# Fitting a helical minibinder to a glutaredoxin domain

The starting design is a 94-residue minibinder that lays two helices against a glutaredoxin domain-containing protein from Paenibacillaceae. Every structure and outcome here is predicted, and nothing comes from a binding measurement.

Target sequence: MSDINQTEPIRIYTIPTCSDCHFAKRYFNEKKIAFIEFNCEEDMKYAEEVLELTGKQIVPTIVIQEKVFIGFAENLNEISKLLQ

Starting binder: SNSERRLWKRLQIAQVMHELRTVLRLIERGQSRKFIREYLIVLVGDMIEVFSDFDVEELKRVRRELKENPNMSKEQFRRKIRRMRRFLRRVEAQ

The binder's first helix runs past target Ile58, Val59, Ala73 and Glu74. Its second covers target Thr17 and the helix bearing Ser19, His22 and Phe23, and both reach the start of that target helix. Each variant is compared with the parent sequence, meaning the best design so far.

## Around the start of the target helix

Binder Glu19 hydrogen-bonds to the backbone of target Ser19 and Asp20, and E19N replaces it with a shorter, neutral amide. The mutation is predicted to weaken binding sharply. No reliable pose emerges, perhaps because the exposed backbone NH groups at the start of a helix favor a negatively charged partner.

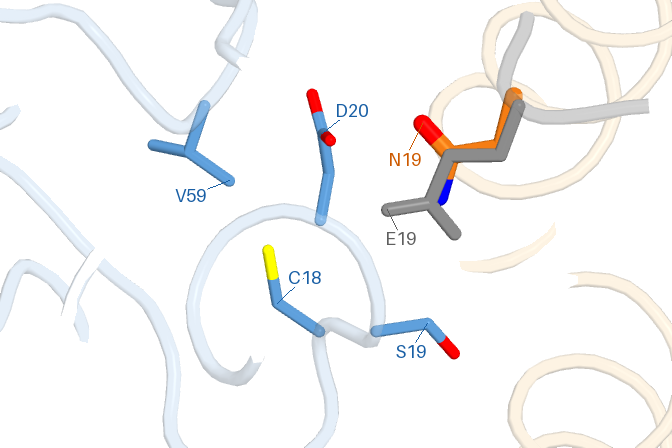
E19N near target Cys18, Ser19 and Asp20, with the old side chain in gray, the new one in orange and target residues in blue. Here and below, any dashes link polar atoms that lie close in one sampled model; only those that persist from model to model count as bonds in the text.

E19R offers the same stretch of backbone a long, positive side chain. It comes out far behind in the prediction, with the binder's placement uncertain. Arginine donates hydrogen bonds where glutamate accepts them, a likely mismatch here.

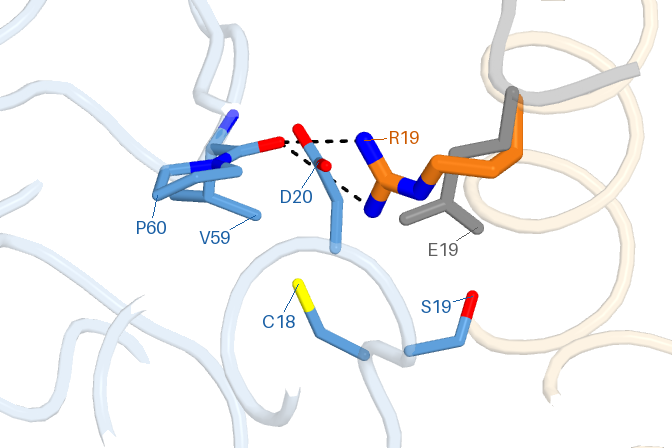
E19R beside target Ser19, Asp20 and Val59.

## Between target Glu74 and Ser19

T22Y puts a large aromatic ring in place of binder Thr22, which rests against target Glu74. Predicted binding is much weaker, and the complex has no dependable arrangement. Tyrosine may simply be too big for the space.

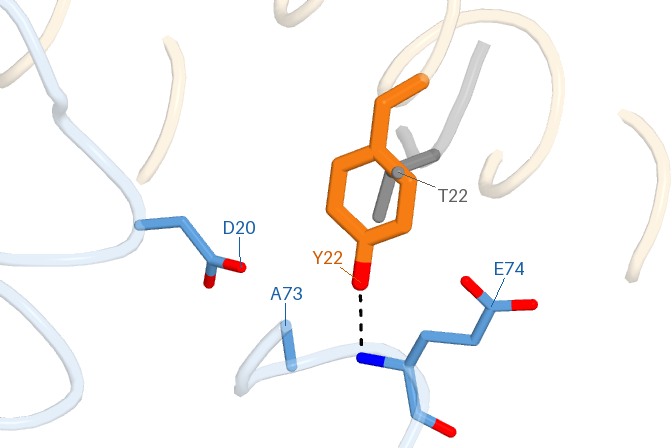
T22Y with target Asp20, Ala73 and Glu74.

On the binder's second helix, L43F enlarges a leucine that touches target Ser19. This variant falls behind in the prediction. Phenylalanine keeps that contact, but others shift: binder Phe35 reaches target Leu76, for instance, while binder Glu38 loses its salt bridge to target Arg26 and binder Gln15 its packing against target Val59. The added bulk may unsettle the fit.

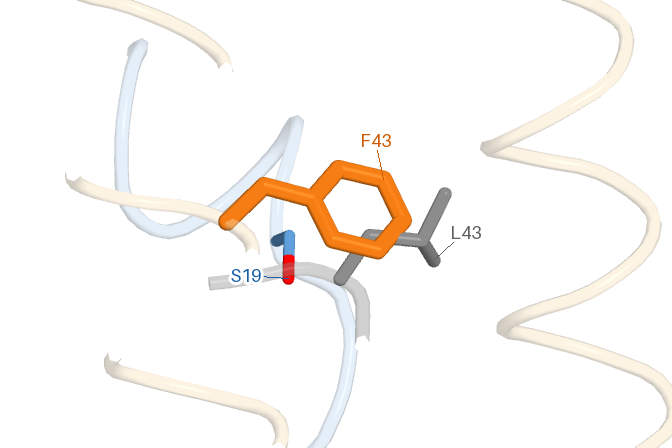
L43F next to target Ser19.

E19P trades the binder glutamate that bonds to the target's Ser19 and Asp20 backbone for proline. Binding is predicted to weaken, and the pose is uncertain. Proline lacks the carboxylate and tends to distort helices, and either could contribute.

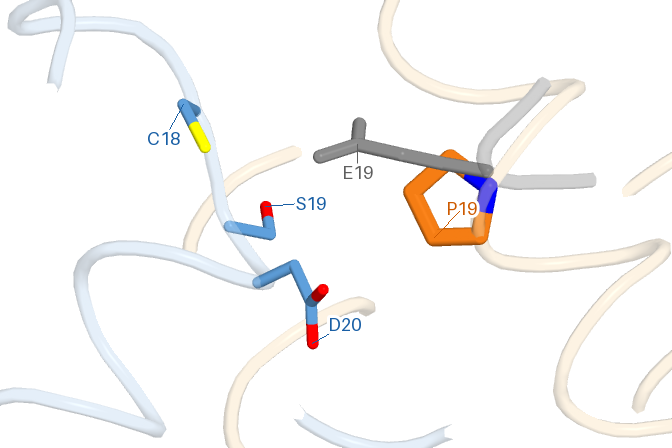
E19P near target Cys18, Ser19 and Asp20.

Binder Arg29 only grazes target Glu74, and R29D reverses its charge. The prediction puts the variant behind the parent sequence, without a trustworthy pose. Repulsion between the new aspartate and the target glutamate is a plausible cause.

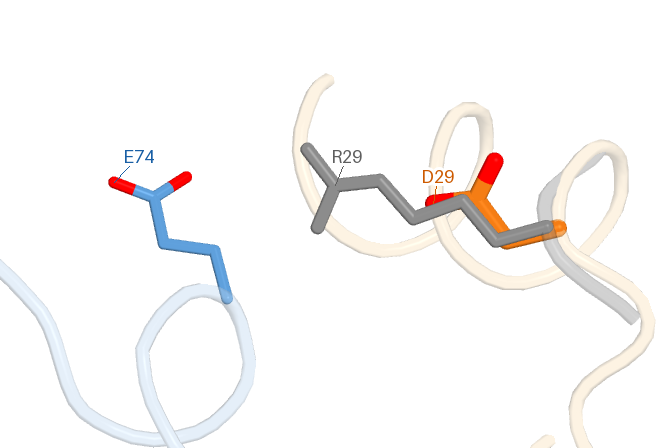
R29D beside target Glu74.

## Facing target Ser19 and Asp20

E19Q keeps the length of binder Glu19 but removes its charge where it meets the target backbone. It is predicted to weaken binding greatly, leaving no well-defined complex. Since glutamine is so close in shape, the charge itself probably matters.

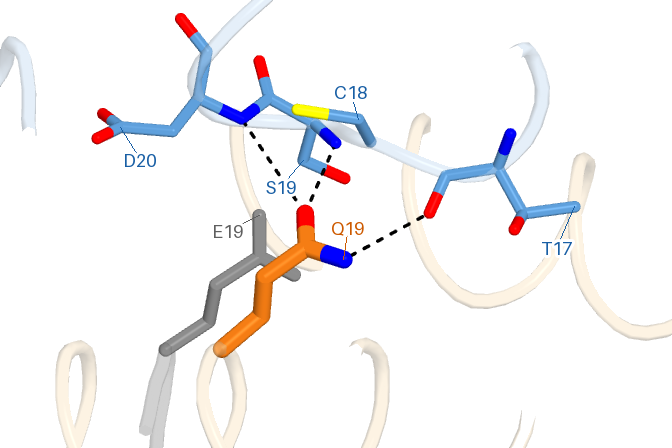
E19Q with target Thr17, Cys18, Ser19 and Asp20.

Binder Tyr39 lies against target Ser19, Asp20 and Phe23 and hydrogen-bonds to that aspartate. Y39K, which substitutes a flexible, positive chain, comes out far behind in the prediction. The binder cannot be placed reliably, suggesting that any attraction to target Asp20 does little to replace the ring's packing.

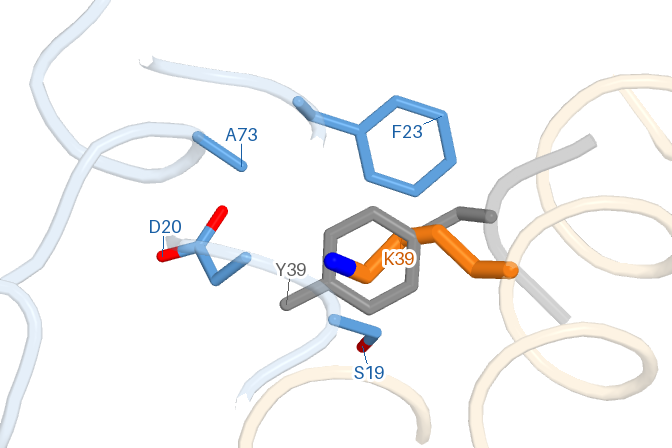
Y39K among target Ser19, Asp20 and Phe23.

## The loops bearing target Ile58 and Glu41

The parent sequence is still the starting design, where binder His18 contacts target Ile58. H18F swaps that polar ring for a nonpolar one and is predicted to strengthen binding greatly. Phe18 keeps the contact and extends to target Ile70 and Gly71, probably burying more of a hydrophobic patch. Binder Glu19 also settles against target Asp20, while binder Thr22 leaves target Glu74. H18F is carried forward.

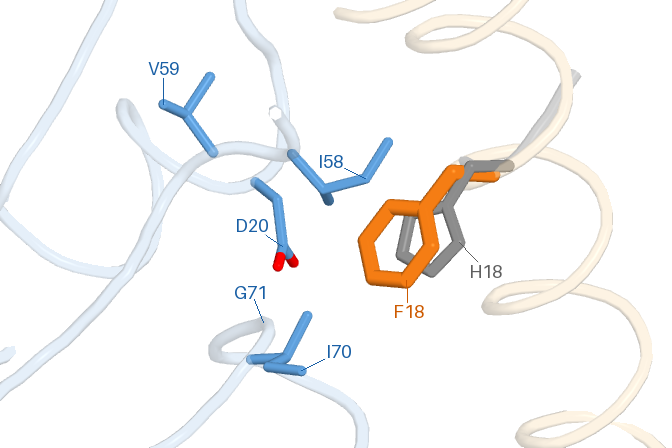
H18F with target Ile58, Ile70 and Gly71.

A helical turn away, A14R lengthens binder Ala14, which just brushes target Ile58. Predicted binding is essentially unchanged, so alanine stays. Arginine does lie against the isoleucine, but the cost of ordering its flexible chain may cancel any benefit.

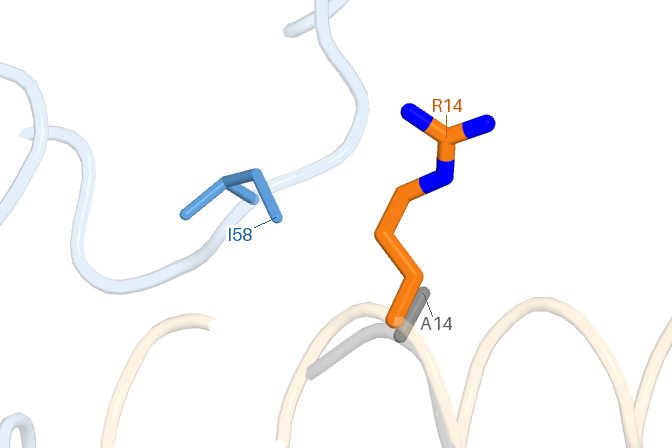
A14R next to target Ile58.

Q12H changes binder Gln12, which makes only glancing contact with target Ile15, Thr17 and Glu41. The variant comes out ahead in the prediction. His12 forms a hydrogen bond to target Glu41, the likely source of the gain, and Q12H joins H18F in the parent sequence.

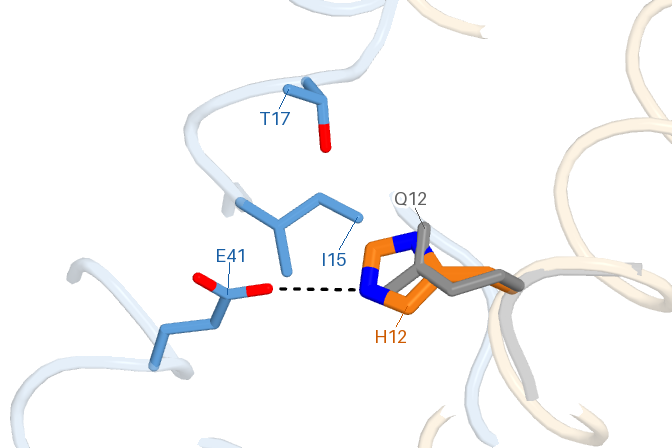
Q12H near target Ile15, Thr17 and Glu41.

## Along the binder's second helix

L43R introduces a positive charge where binder Leu43 touches target Ser19. It is predicted to weaken binding. Arg43 makes a backbone-mediated hydrogen bond with that serine, and nearby bonds reshuffle, with binder Tyr39 and Asp46 losing their backbone-mediated links to it. Taken with L43F, this suggests that larger side chains disturb a spot leucine already fits.

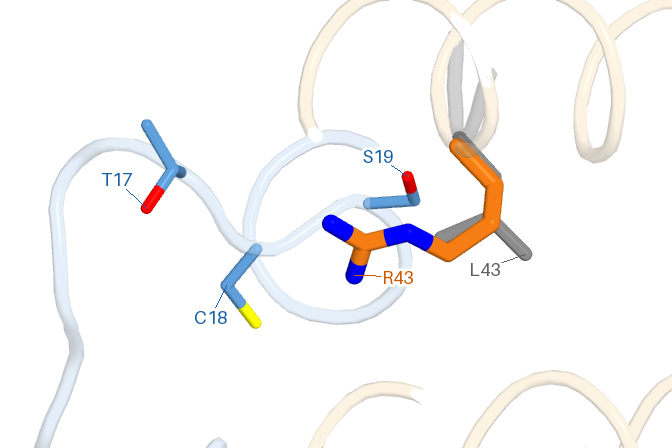
L43R beside target Thr17, Cys18 and Ser19.

Y39S keeps a hydroxyl but removes the ring that binder Tyr39 sets against target Ser19, Asp20 and Phe23. The variant trails far behind in the prediction and yields no convincing pose. Serine is probably too short to reach the same partners, and, like lysine, it offers no aromatic surface.

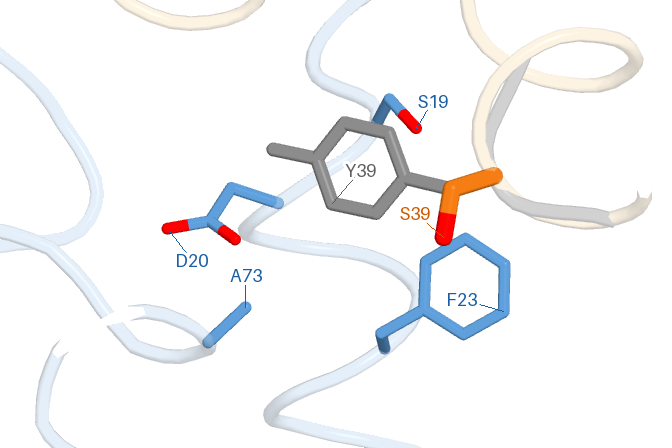
Y39S laid onto the parent sequence's pose, with target Ser19, Asp20 and Phe23.

Binder Asp46 touches target Thr17 and hydrogen-bonds to the backbone of target Cys18 and Ser19. D46F exchanges its carboxylate for a phenyl ring, and binding is predicted to strengthen. The hydrogen bonds disappear, but Phe46 spreads across target Thr17, Cys18 and Ser19. With binder Glu19 already serving the start of this helix, covering the surface may be worth more than burying another acid. D46F enters the parent sequence.

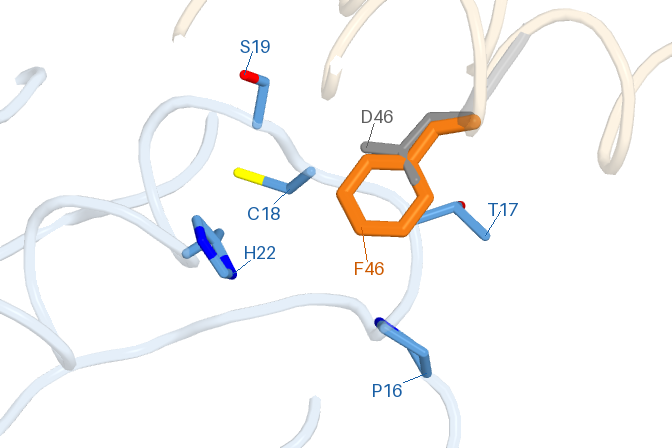
D46F with target Thr17, Cys18, Ser19 and His22.

## The middle of the binder's first helix

F18R places a charged chain where binder Phe18 covers target Ile58, Ile70 and Gly71. It comes out behind in the prediction. Arginine still touches target Ile58 and adds a hydrogen bond to the target Val59 backbone, but gives up the rest of the patch, which is probably the greater loss. Binder Arg29 also loses a hydrogen bond to the backbone of target Glu74.

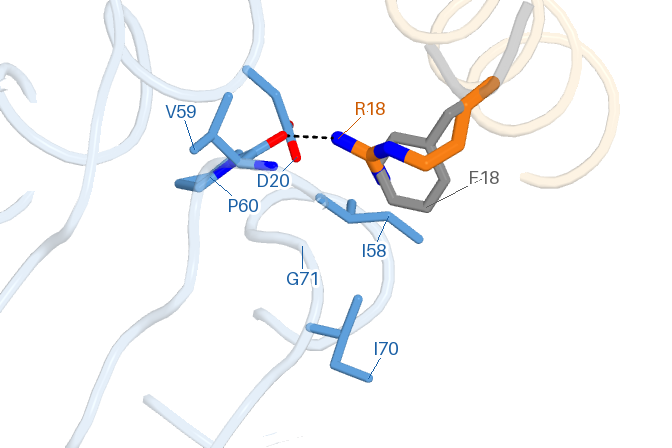
F18R among target Ile58, Val59, Ile70 and Gly71.

F18V presents the same patch with a smaller nonpolar side chain. Weaker binding is predicted. Valine retains only the contact with target Ile58, although binder His12 gains a hydrogen bond to target Thr17. Hydrophobic character seems insufficient without reach.

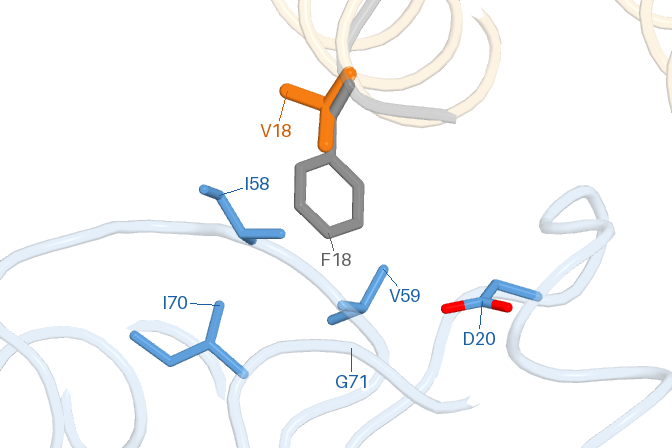
F18V near target Ile58, Ile70 and Gly71.

Binder Glu19 now nestles against target Cys18, Ser19 and Asp20 while keeping its backbone hydrogen bonds. E19D preserves the charge on a chain one carbon shorter, and is predicted to weaken binding severely. Aspartate keeps the bond to target Ser19, loses the one to target Asp20 and sits near that residue's negative side chain. Length apparently matters alongside charge.

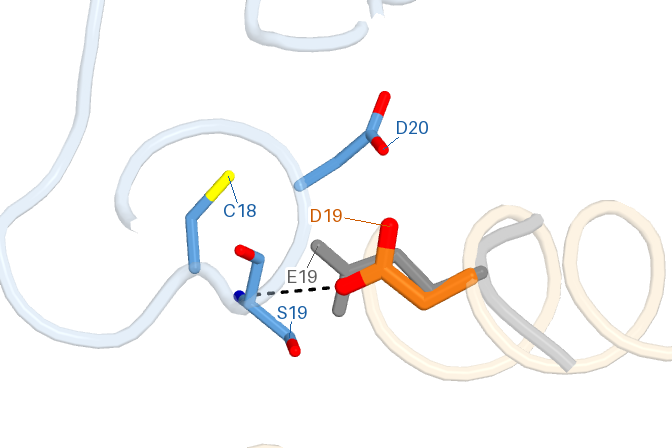
E19D beside target Cys18, Ser19 and Asp20.

F18Y adds a hydroxyl to the binder ring spanning target Ile58, Ile70 and Gly71. The prediction places it behind the parent sequence. Of that patch, tyrosine touches only Ile58, while binder Thr22 regains contact with target Glu74. The ring may shift to avoid burying its polar tip.

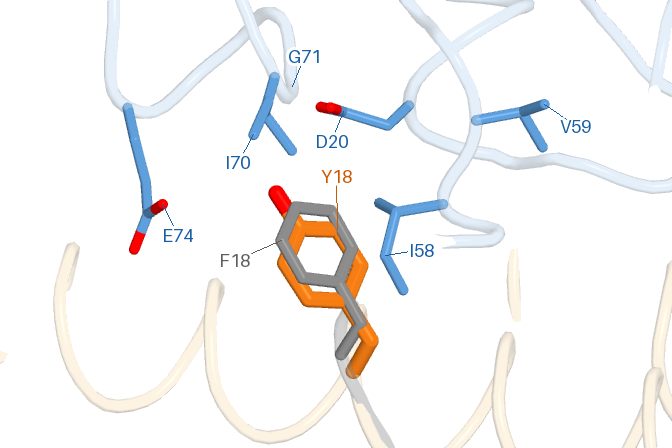
F18Y with target Ile58, Ile70, Gly71 and Glu74.

A14I adds nonpolar bulk at binder Ala14, on the fringe of target Ile58. The variant comes out about level in the prediction and is not kept. The new side chain scarcely reaches the target either, which probably explains the lack of effect.

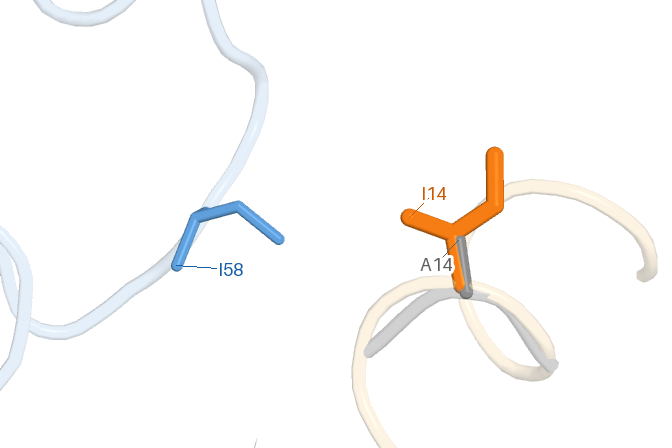
A14I next to target Ile58.

## What this target wants from a binder

The best design carries Q12H+H18F+D46F. It comes out far ahead of the starting design in the prediction, with a confidently modelled interface.

Final binder: SNSERRLWKRLHIAQVMFELRTVLRLIERGQSRKFIREYLIVLVGFMIEVFSDFDVEELKRVRRELKENPNMSKEQFRRKIRRMRRFLRRVEAQ

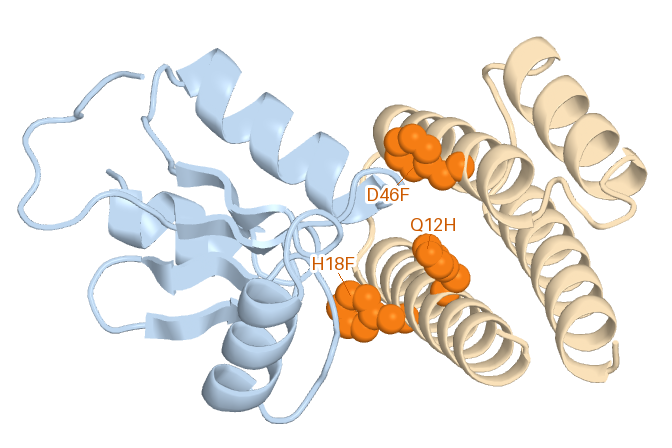
The whole final complex, with the target in pale blue, the binder in pale orange and the side chains that differ from the start as orange spheres.

The predictions favor glutamate at binder position 19, apparently for both its charge and its reach to the backbone of target Ser19 and Asp20. Around it they favor aromatic rings: binder Phe18 over target Ile58, Ile70 and Gly71, binder Tyr39 against target Asp20 and Phe23, and binder Phe46 across target Thr17 to Ser19. At the edge, they prefer a histidine at binder position 12 that can hydrogen-bond to target Glu41.

Binder Arg25 and Arg29 pair with target Glu74 in the final model, and binder Glu38 with target Arg26. Binder Gln15 bonds to the target Val59 backbone, while binder Phe35 and Val42 lean on target Phe23. Of these supporting positions, only 29 is probed by a variant.

The predictions argue against neutralizing or shortening binder Glu19, removing the ring at 39, adding bulk at 22 or 43, and placing an acid at 29. At binder position 18, smaller or more polar side chains fall short of phenylalanine, while position 14 appears indifferent to the replacements tried.